The target is the phage XkdN-like protein.

Target sequence: MTASVSDFLLENVESPVKHEQVKFKRFKSPFEIKSLNMKEISSLRKEATRRVLNKKTHQYENDTDQDKFSGLVMERAVVSPSLNNEELQKSYGCIADPSGLLQTMLTAGEYSELSDRVMEICGLNDDSDDAEVLKDEAKN

Starting binder: GASISFSALEKFPNFNNIRELVRDPEMRKAFFEWLRENGLELPEDMSRSEVMNLVMDFAMYLYDTYEEEKARRQ

Predicted structure:
């Protein structure tokens, strides 16, 4: 069976970016989130990471602020509402602070649910065998 | 110098998430070479999150290397 070139045209290929709507009872409209690719995730992690000297080993190590990393991911992944919208920011008293806006808009439970959904579509949630496979392969 | 092969480096921007990256055979080979070059190991008692943090450190290395190589090709 010979594949047609038309099978590979942009309009006939699914986007690798995942989109999801997350509905909370308090809001008339759902939040919309998108997945981030490996280049985006790595860039955001670099932004949340600093190099620190380990005085025991005399080597520099990465020190990642996990809360900052998570906040950067959430800020980039939420596409609706726009966290940069000035009227929205004013409504919650969070001028020029997209991360703070999101945390102010949502209850702790709502934020936790949104975060879980973002981490899942980005493949960042901790529910796969990959670490065990890597450790097993290291033995060989 | 970069320890990662040119073909593996060119694939980096096409991975949609960390799981796809770590499941690629060329990336696994590069990851183990990177561990060796940095004096790192994956002992049996290392937690899942610690292992995946090392994978994320490798991804940051790939990001830097990819950006450097892209700039050099101008």
């Amino acid at each position: 069976m010979t594949a047609s070139v038309s099978d590979f045209l942009l309009e006939n290929v699914e986007s690798p970016v995942k989109h999801e709507q997350v509905k909370f009872k308090r809001f008339k409209s759902p939040f919309e989130i998108k997945s981030l690719n490996m280049k985006e995730i790595s860039s955001l992690r670099k932004e949340a990471t600093r190099r620190v000297l380990n005085k025991k080993t005399h080597q520099y190590e990465n020190d990642t602020d996990q809360d900052k990393f998570s906040g950067l991911v959430m800020e980039r992944a939420v596409v609706s509402p726009s966290l940069n919208n000035e009227e929205l920011q004013k409504s919650y008293g969070c001028i020029a602070d997209p991360s703070g806006l999101l945390q102010t808009m949502l209850t702790a439970g709502e934020y936790s649910e949104l975060s879980d959904r973002v981490m899942e579509i980005c493949g960042l949630n901790d529910d796969s065998d990959d670490a065990e496979v890597l450790k097993d392969e290291a033995k060989n | 110098g970069a320890s990662i092969s040119f073909s593996a480096l060119e694939k980096f921007p096409n991975f949609n998430n960390i799981r796809e990256l770590v499941r690629d055979p060329e990336m696994r080979k590069a990851f183990f070479e990177w561990l060796r070059e940095n004096g790192l190991e994956l002992p049996e008692d290392m937690s899942r999150s610690e292992v995946m943090n090392l994978v994320m450190d490798f991804a940051m290395y790939l990001y830097d290397t990819y950006e450097e190589e892209k700039a050099r090709r101008q």

All structures and outcomes here are computed by a structure prediction model, so real binding may differ.

The first candidate carries Ile18Pro and Glu44Asp, and ranks worse than the starting design. Pro18, in the binder's second helix, keeps isoleucine's contact with the target's Met38 and adds Leu124. In a binder loop, Asp44 retains both the backbone hydrogen bond to the target's Lys135 and the salt bridge to Lys139. Farther away, binder Asp57 lets go of the target's Asn62, but other contacts form, leaving no clear explanation for the decline.

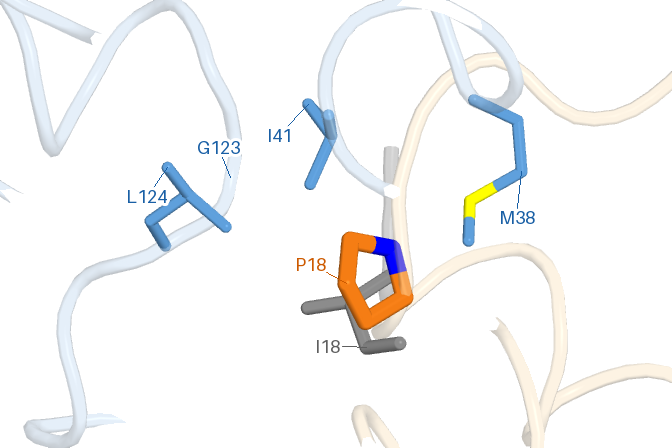
Ile18Pro near the target's Met38, Gly123 and Leu124, with the old side chain gray, the new one orange and target residues blue. Here and below, any dashes link polar atoms that lie close in one sampled model; the description keeps to bonds found in a majority of the models.

With Arg23Gly, Val51Met, Tyr63Gln and Asp64Glu, predicted affinity decreases sharply, and the binder cannot be placed reliably. Arg23 originally forms a salt bridge with the target's Asp130, while Val51 nestles against Ala131, Leu134 and Lys135. Tyr63 lies along the target helix from Lys39 to Lys46, and Asp64 pairs with Lys46. Glycine may loosen the second helix and methionine may crowd valine's space, but the effects cannot be separated.

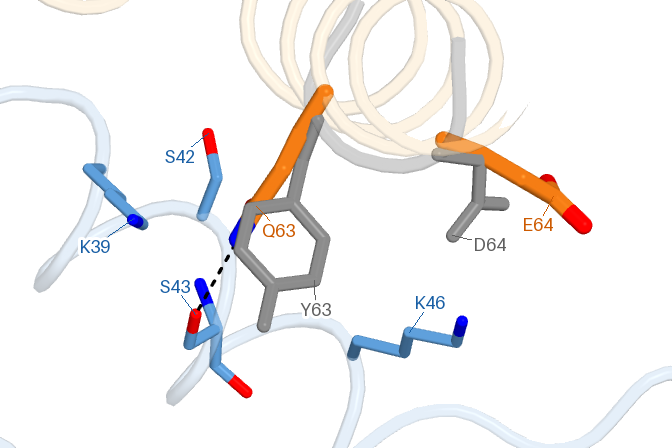
Tyr63Gln and Asp64Glu beside the target's Lys39, Ser42, Ser43 and Lys46.

The calculation strongly disfavors Asn17Tyr, Ile18Arg, Arg48Lys and Asp64Trp together, and yields no trustworthy binding position. In the starting design, Asn17 only grazes the target, Ile18 touches its Met38, and Arg48 rests on its Asp126 and Ala131. Arginine at 18 would bring charge to a hydrophobic contact, and tryptophan at 64 cannot form a salt bridge with the target's Lys46. Either is a plausible cost.

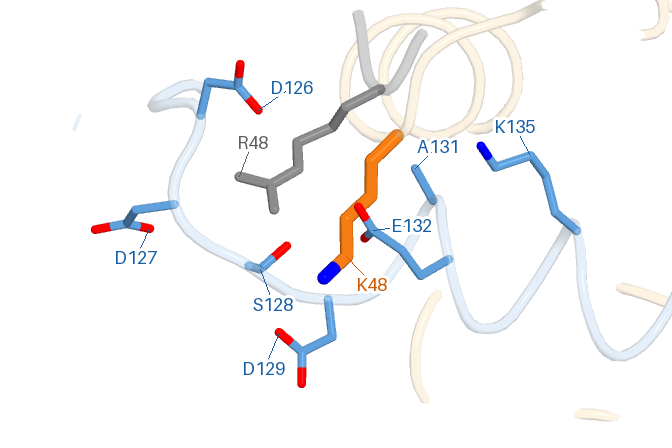
Arg48Lys, overlaid on the earlier design's pose, near the target's Asp126, Ser128, Ala131 and Glu132.

Met56Leu and Tyr63Leu, both in the binder's fourth helix, increase predicted affinity. Leu56 stays against the target's Arg45 and Leu124 but no longer reaches Ile41 or Phe69. Leu63 keeps tyrosine's contacts with the target's Lys39, Ser42 and Ser43, giving up Lys46. The target's Arg45 also trades a hydrogen bond with binder Asn53 for a salt bridge with Asp57. Leucine is compact and suits helices, so the pair may seat this helix better despite their shorter reach. Both substitutions are carried forward in the best design so far.

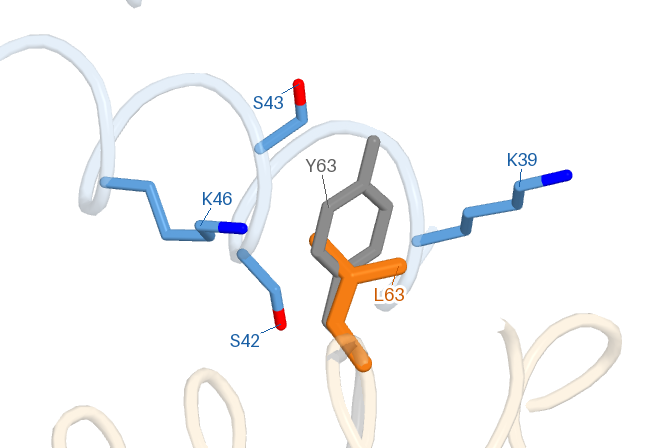
Tyr63Leu alongside the target's Lys39, Ser42, Ser43 and Lys46.

Pairing Ile18Pro with Leu21Met leaves the ranking essentially unchanged. Both second-helix positions still touch the target's Met38, and proline adds Gly123 and Leu124. Gains elsewhere come with losses, including binder Val22's contact with the target's Asp130. The patch around Met38 seems to accept different nonpolar shapes, and proline at 18 is not necessarily harmful. Neither substitution is kept.

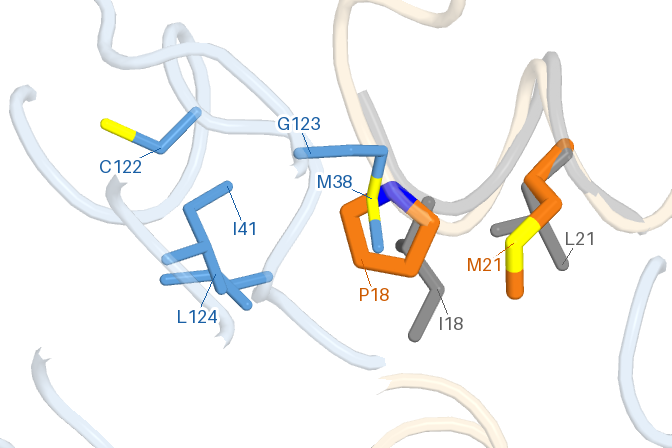
Ile18Pro and Leu21Met around the target's Met38, Ile41, Gly123 and Leu124.

The next candidate combines Arg19His, Arg48Lys, Ala59Gly and Met60Val, and is favored by the calculation. In the second helix, Arg19 hydrogen-bonds to the target's Asn125 and forms a salt bridge with Asp127; His19 instead hydrogen-bonds to Ser128, Asp130 and the backbone of Gly123. In the fourth helix, Lys48 gives up arginine's salt bridge to the target's Glu132 for a hydrogen bond to the Ser128 backbone, still resting on Asp126 and Ala131.

Farther along that helix, Gly59 makes a backbone hydrogen bond to the target's Ser42, which alanine only brushes. Val60 keeps methionine's contacts with the target's Arg45 and Lys46 but loses Thr49. Smaller residues may allow a closer approach and better hydrogen bonding, though none can be credited individually. All four enter the best design so far.

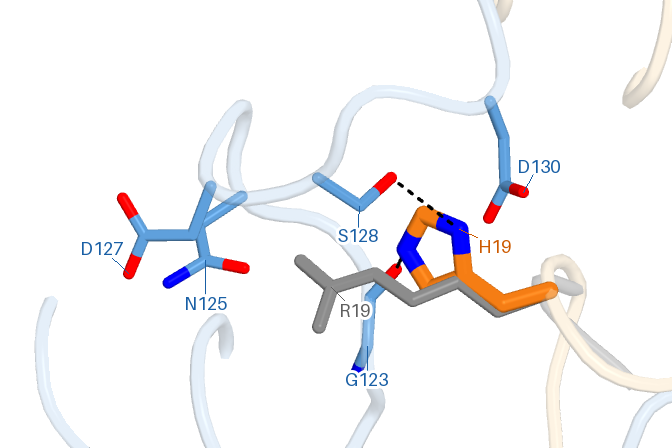
Arg19His among the target's Gly123, Asn125, Asp127, Ser128 and Asp130.

Arg23Ile with Leu56Phe ranks far worse, and the model finds no dependable placement. Isoleucine cannot reproduce Arg23's salt bridge to the target's Asp130. Phenylalanine puts a rigid ring where Leu56 fits against the target's Arg45 and Leu124, so crowding is possible at a site that accommodates leucine and flexible methionine.

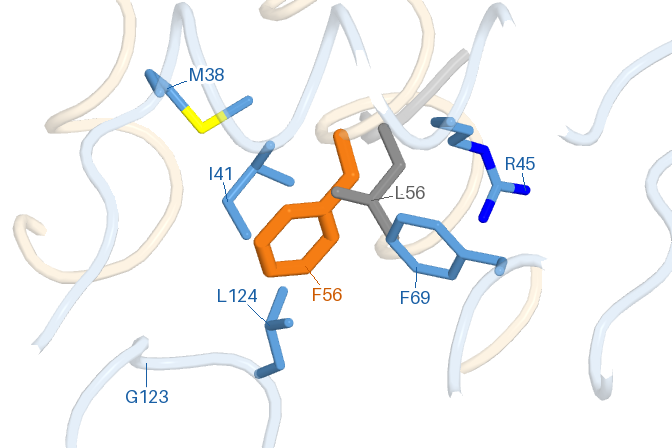
Leu56Phe, overlaid on the earlier design's pose, near the target's Ile41, Arg45, Phe69 and Leu124.

Predicted affinity holds about level with Ile18Val and Arg23Ala. Val18 preserves the contact with the target's Met38, whereas Ala23 loses the Asp130 salt bridge and has no consistent partner. Binder His19 lets go of the target's Gly123 and Ser128, while Leu56 gains Phe69. The salt bridge at 23 thus looks dispensable here, suggesting that its loss alone does not explain the previous candidate. The best design so far keeps Ile18 and Arg23.

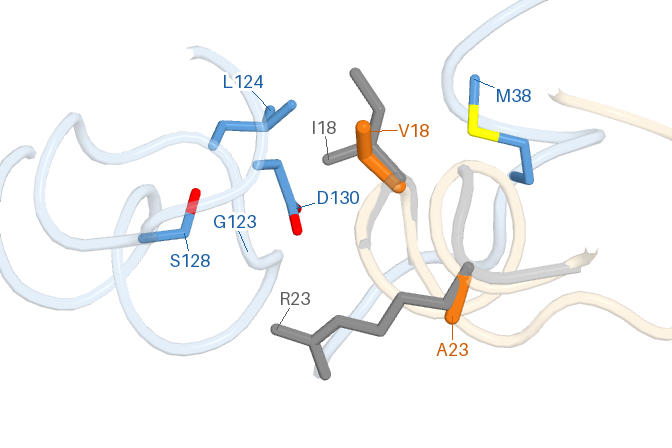
Ile18Val and Arg23Ala with the target's Met38, Leu124, Ser128 and Asp130.

Asp57Phe and Asp64Glu bring a large decrease in predicted affinity, leaving the binding position uncertain. These fourth-helix aspartates form salt bridges with the target's Arg45 and Lys46, respectively. Phenylalanine removes a negative charge facing this basic patch, while glutamate keeps the charge but extends it outward. The former is the bigger chemical change, yet Asp64Glu has now appeared in two strongly disfavored candidates and cannot be assumed harmless.

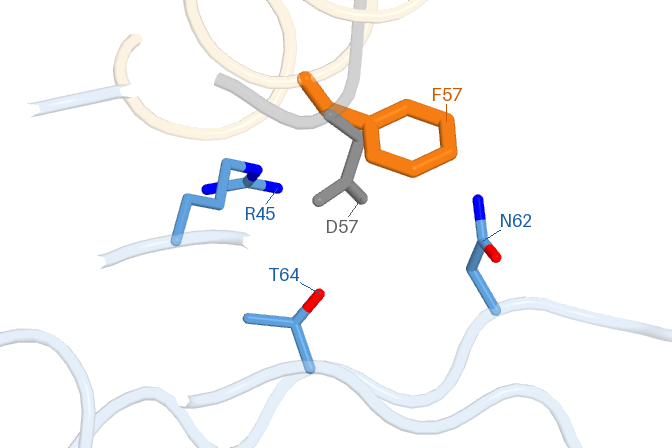
Asp57Phe near the target's Arg45, Asn62 and Thr64.

A candidate with Leu21Tyr and Leu63Pro is heavily disfavored. Tyr21 still meets the target's Met38, but binder Ile18 no longer does. Pro63 retains only the target's Ser42, losing Lys39 and Ser43, and binder Phe12 and Glu67 also lose hold of Lys39. Proline lacks the backbone hydrogen needed within a helix and probably distorts the fourth one, although the bulkier tyrosine may contribute too.

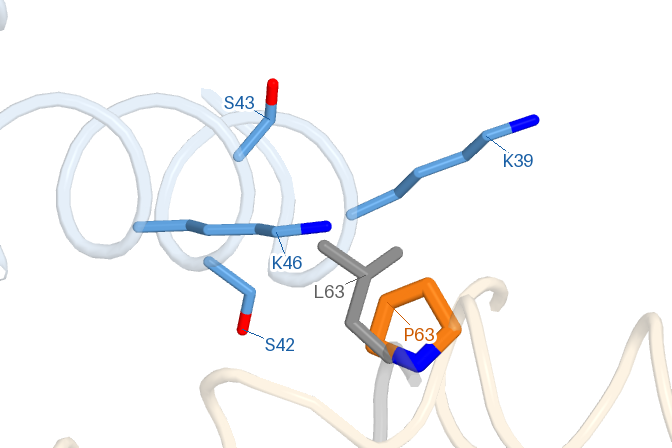
Leu63Pro opposite the target's Lys39, Ser42, Ser43 and Lys46.

Pro43Tyr and Glu44Trp, neighbors in a binder loop, rank about the same as the best design so far. Position 43 only skims the target's Lys135 with either residue. Trp44 loses the salt bridge to the target's Lys139 but preserves the backbone hydrogen bond to Lys135. This loop appears to work mainly through its backbone, and the aromatic rings find no new partners. They are not retained.

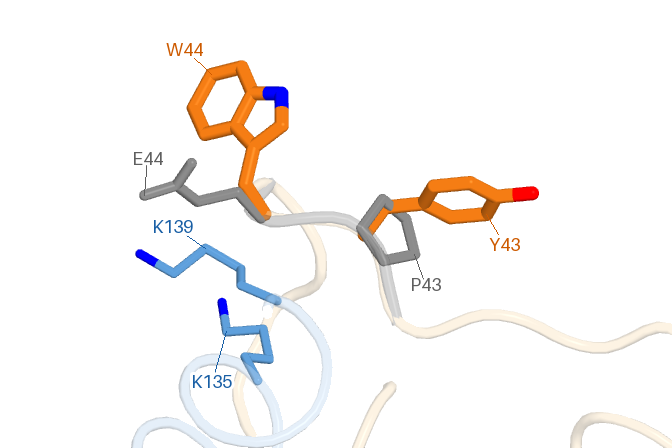
Glu44Trp and Pro43Tyr beside the target's Lys135 and Lys139.

Under Asn16Arg, His19Arg, Gly59Ala and Val60Asp, predicted affinity decreases substantially. Loop position 16 stays at the fringe of the interface. Arg19 exchanges histidine's hydrogen bonds for one to the target's Asn125 and salt bridges to Glu120 and Asp130. Ala59 loses the backbone bond to the target's Ser42, while Asp60 replaces valine's packing with a hydrogen bond to Ser42 and a salt bridge to Arg45. The new charge pairs may not repay the lost close fit and the cost of stripping water from charged groups.

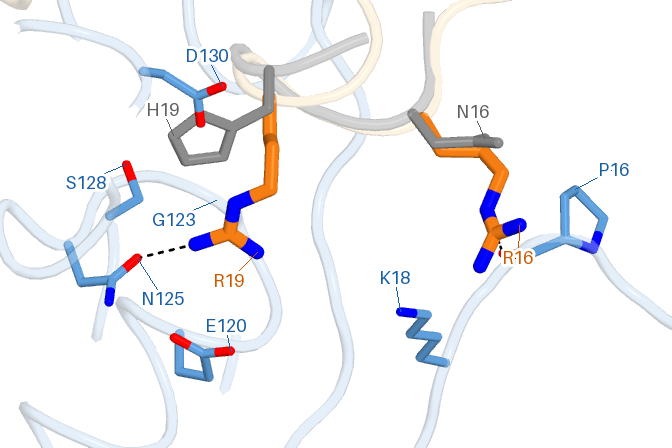
His19Arg and Asn16Arg with the target's Pro16, Glu120, Gly123, Asn125 and Asp130.

Val22Trp, Lys48Leu, Val51Glu and Val60Asp together rank much worse, with no reliable arrangement of the complex. Val22 and Val51 both lie against the target's Leu134, where tryptophan may be too large and glutamate would bring charge to a nonpolar surface. Leucine at 48 removes a positive charge beside the target's Asp126, and aspartate at 60 replaces the valine resting on Arg45 and Lys46. Any of these could contribute.

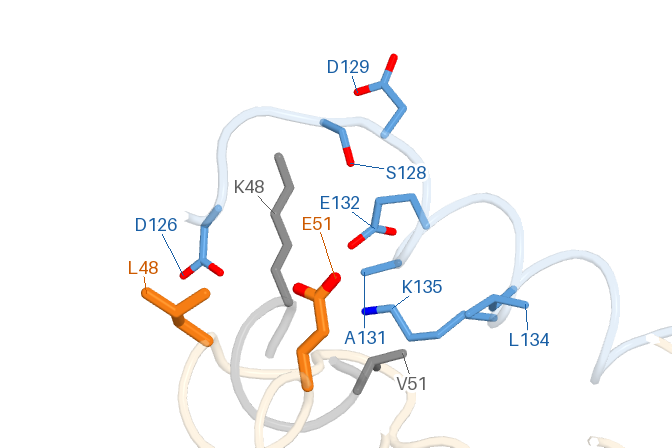
Lys48Leu and Val51Glu, overlaid on the earlier design's pose, near the target's Asp126, Ala131, Leu134 and Lys135.

The combination of Glu44Asp, Asn53Asp, Leu56Asp and Gly59Ala is strongly disfavored by the calculation. Asp44 preserves glutamate's contacts, and Asp53 and Asp56 each gain a salt bridge to the target's Arg45. However, position 56 loses the target's Leu124, and Ala59 again lacks the bond to Ser42. With binder Asp57 already beside Arg45, the clustered acids may repel one another, and they seem a poor exchange for leucine's hydrophobic contact.

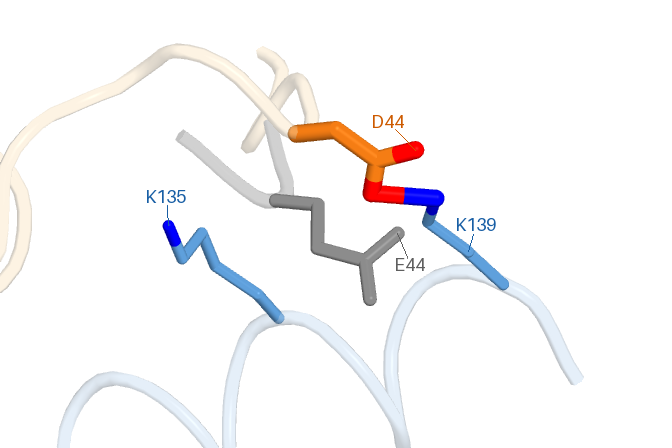
Glu44Asp next to the target's Lys135 and Lys139.

Predicted affinity decreases with His19Arg and Leu42Val. Arg19 returns to the target's Asn125 and Asp127, abandoning histidine's bonds to Gly123, Ser128 and Asp130. In the binder loop, the shorter Val42 still touches the target's Lys135 and Ala138 but falls short of Leu134. The result fits a preference for histidine at 19, though the thinner hydrophobic cover on Leu134 could equally account for it.

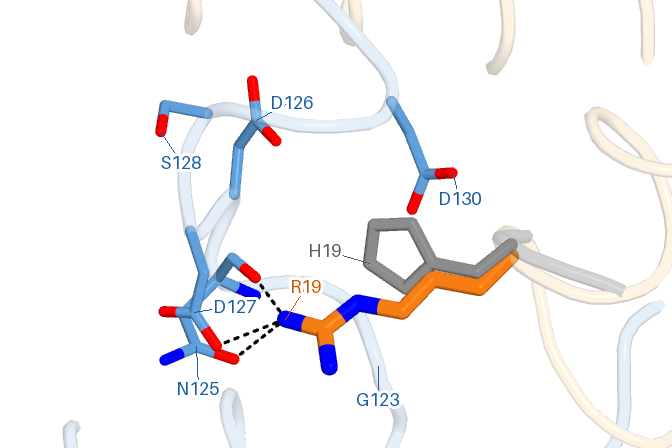
His19Arg facing the target's Gly123, Asn125, Asp127, Ser128 and Asp130.

Asn16Asp with Leu56Ile also ranks worse. Asp16, like asparagine, makes only glancing contact around the target's Leu36 to Met38. Ile56 keeps the target's Arg45 but loses Leu124. Isoleucine branches closer to the backbone than leucine, so shape at 56 is the likelier explanation, although an effect of the new charge at 16 cannot be excluded.

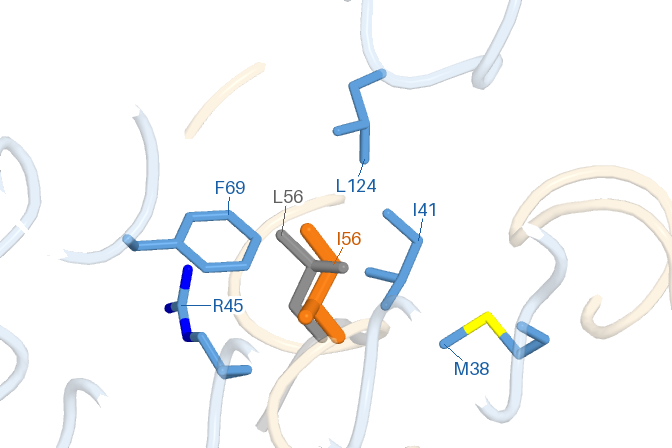
Leu56Ile near the target's Ile41, Arg45, Phe69 and Leu124.

The best design overall carries Arg19His, Arg48Lys, Met56Leu, Ala59Gly, Met60Val and Tyr63Leu. It ranks better than the start, and its interface is predicted with confidence.

Final binder: GASISFSALEKFPNFNNIHELVRDPEMRKAFFEWLRENGLELPEDMSKSEVMNLVLDFGVYLLDTYEEEKARRQ

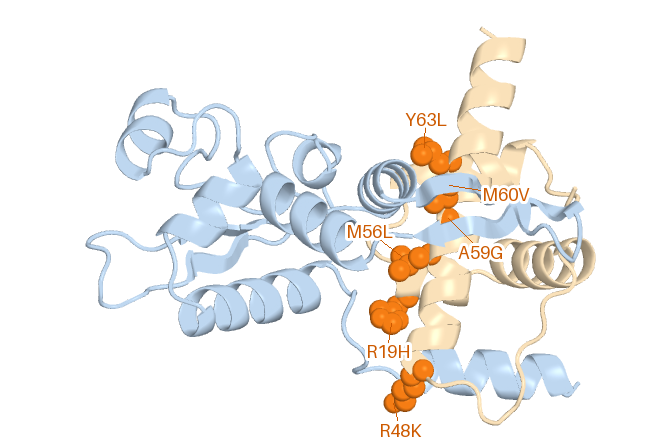
The whole final complex, with the target pale blue, the binder pale orange and side chains that differ from the start as orange spheres.

The predictions favor a binder that covers two hydrophobic sites on this target. Binder Phe12, Phe15, Ile18 and Leu21 gather around the target's Met38, while Val22, Phe31, Phe32, Leu42 and Val51 surround its Leu134. Along the binder's fourth helix, the calculation prefers compact residues: leucine at 56 reaching the target's Leu124, glycine at 59 against Ser42, valine at 60 and leucine at 63.

Around these, the favored design uses His19 and Lys48 to hydrogen-bond to the target's stretch from Gly123 to Asp130, and places Asp57, Asp64 and Glu67 opposite the target's Arg45, Lys46 and Lys39. The binder's salt bridges from positions 23 and 44 appear more negotiable. Since substitutions always come in groups, the cautions apply to combinations: the predictions disfavor designs with charge at nonpolar positions 18, 51, 56 or 60, bulky rings at 21, 22 or 56, proline at 63, or replacements for the aspartates at 57 and 64.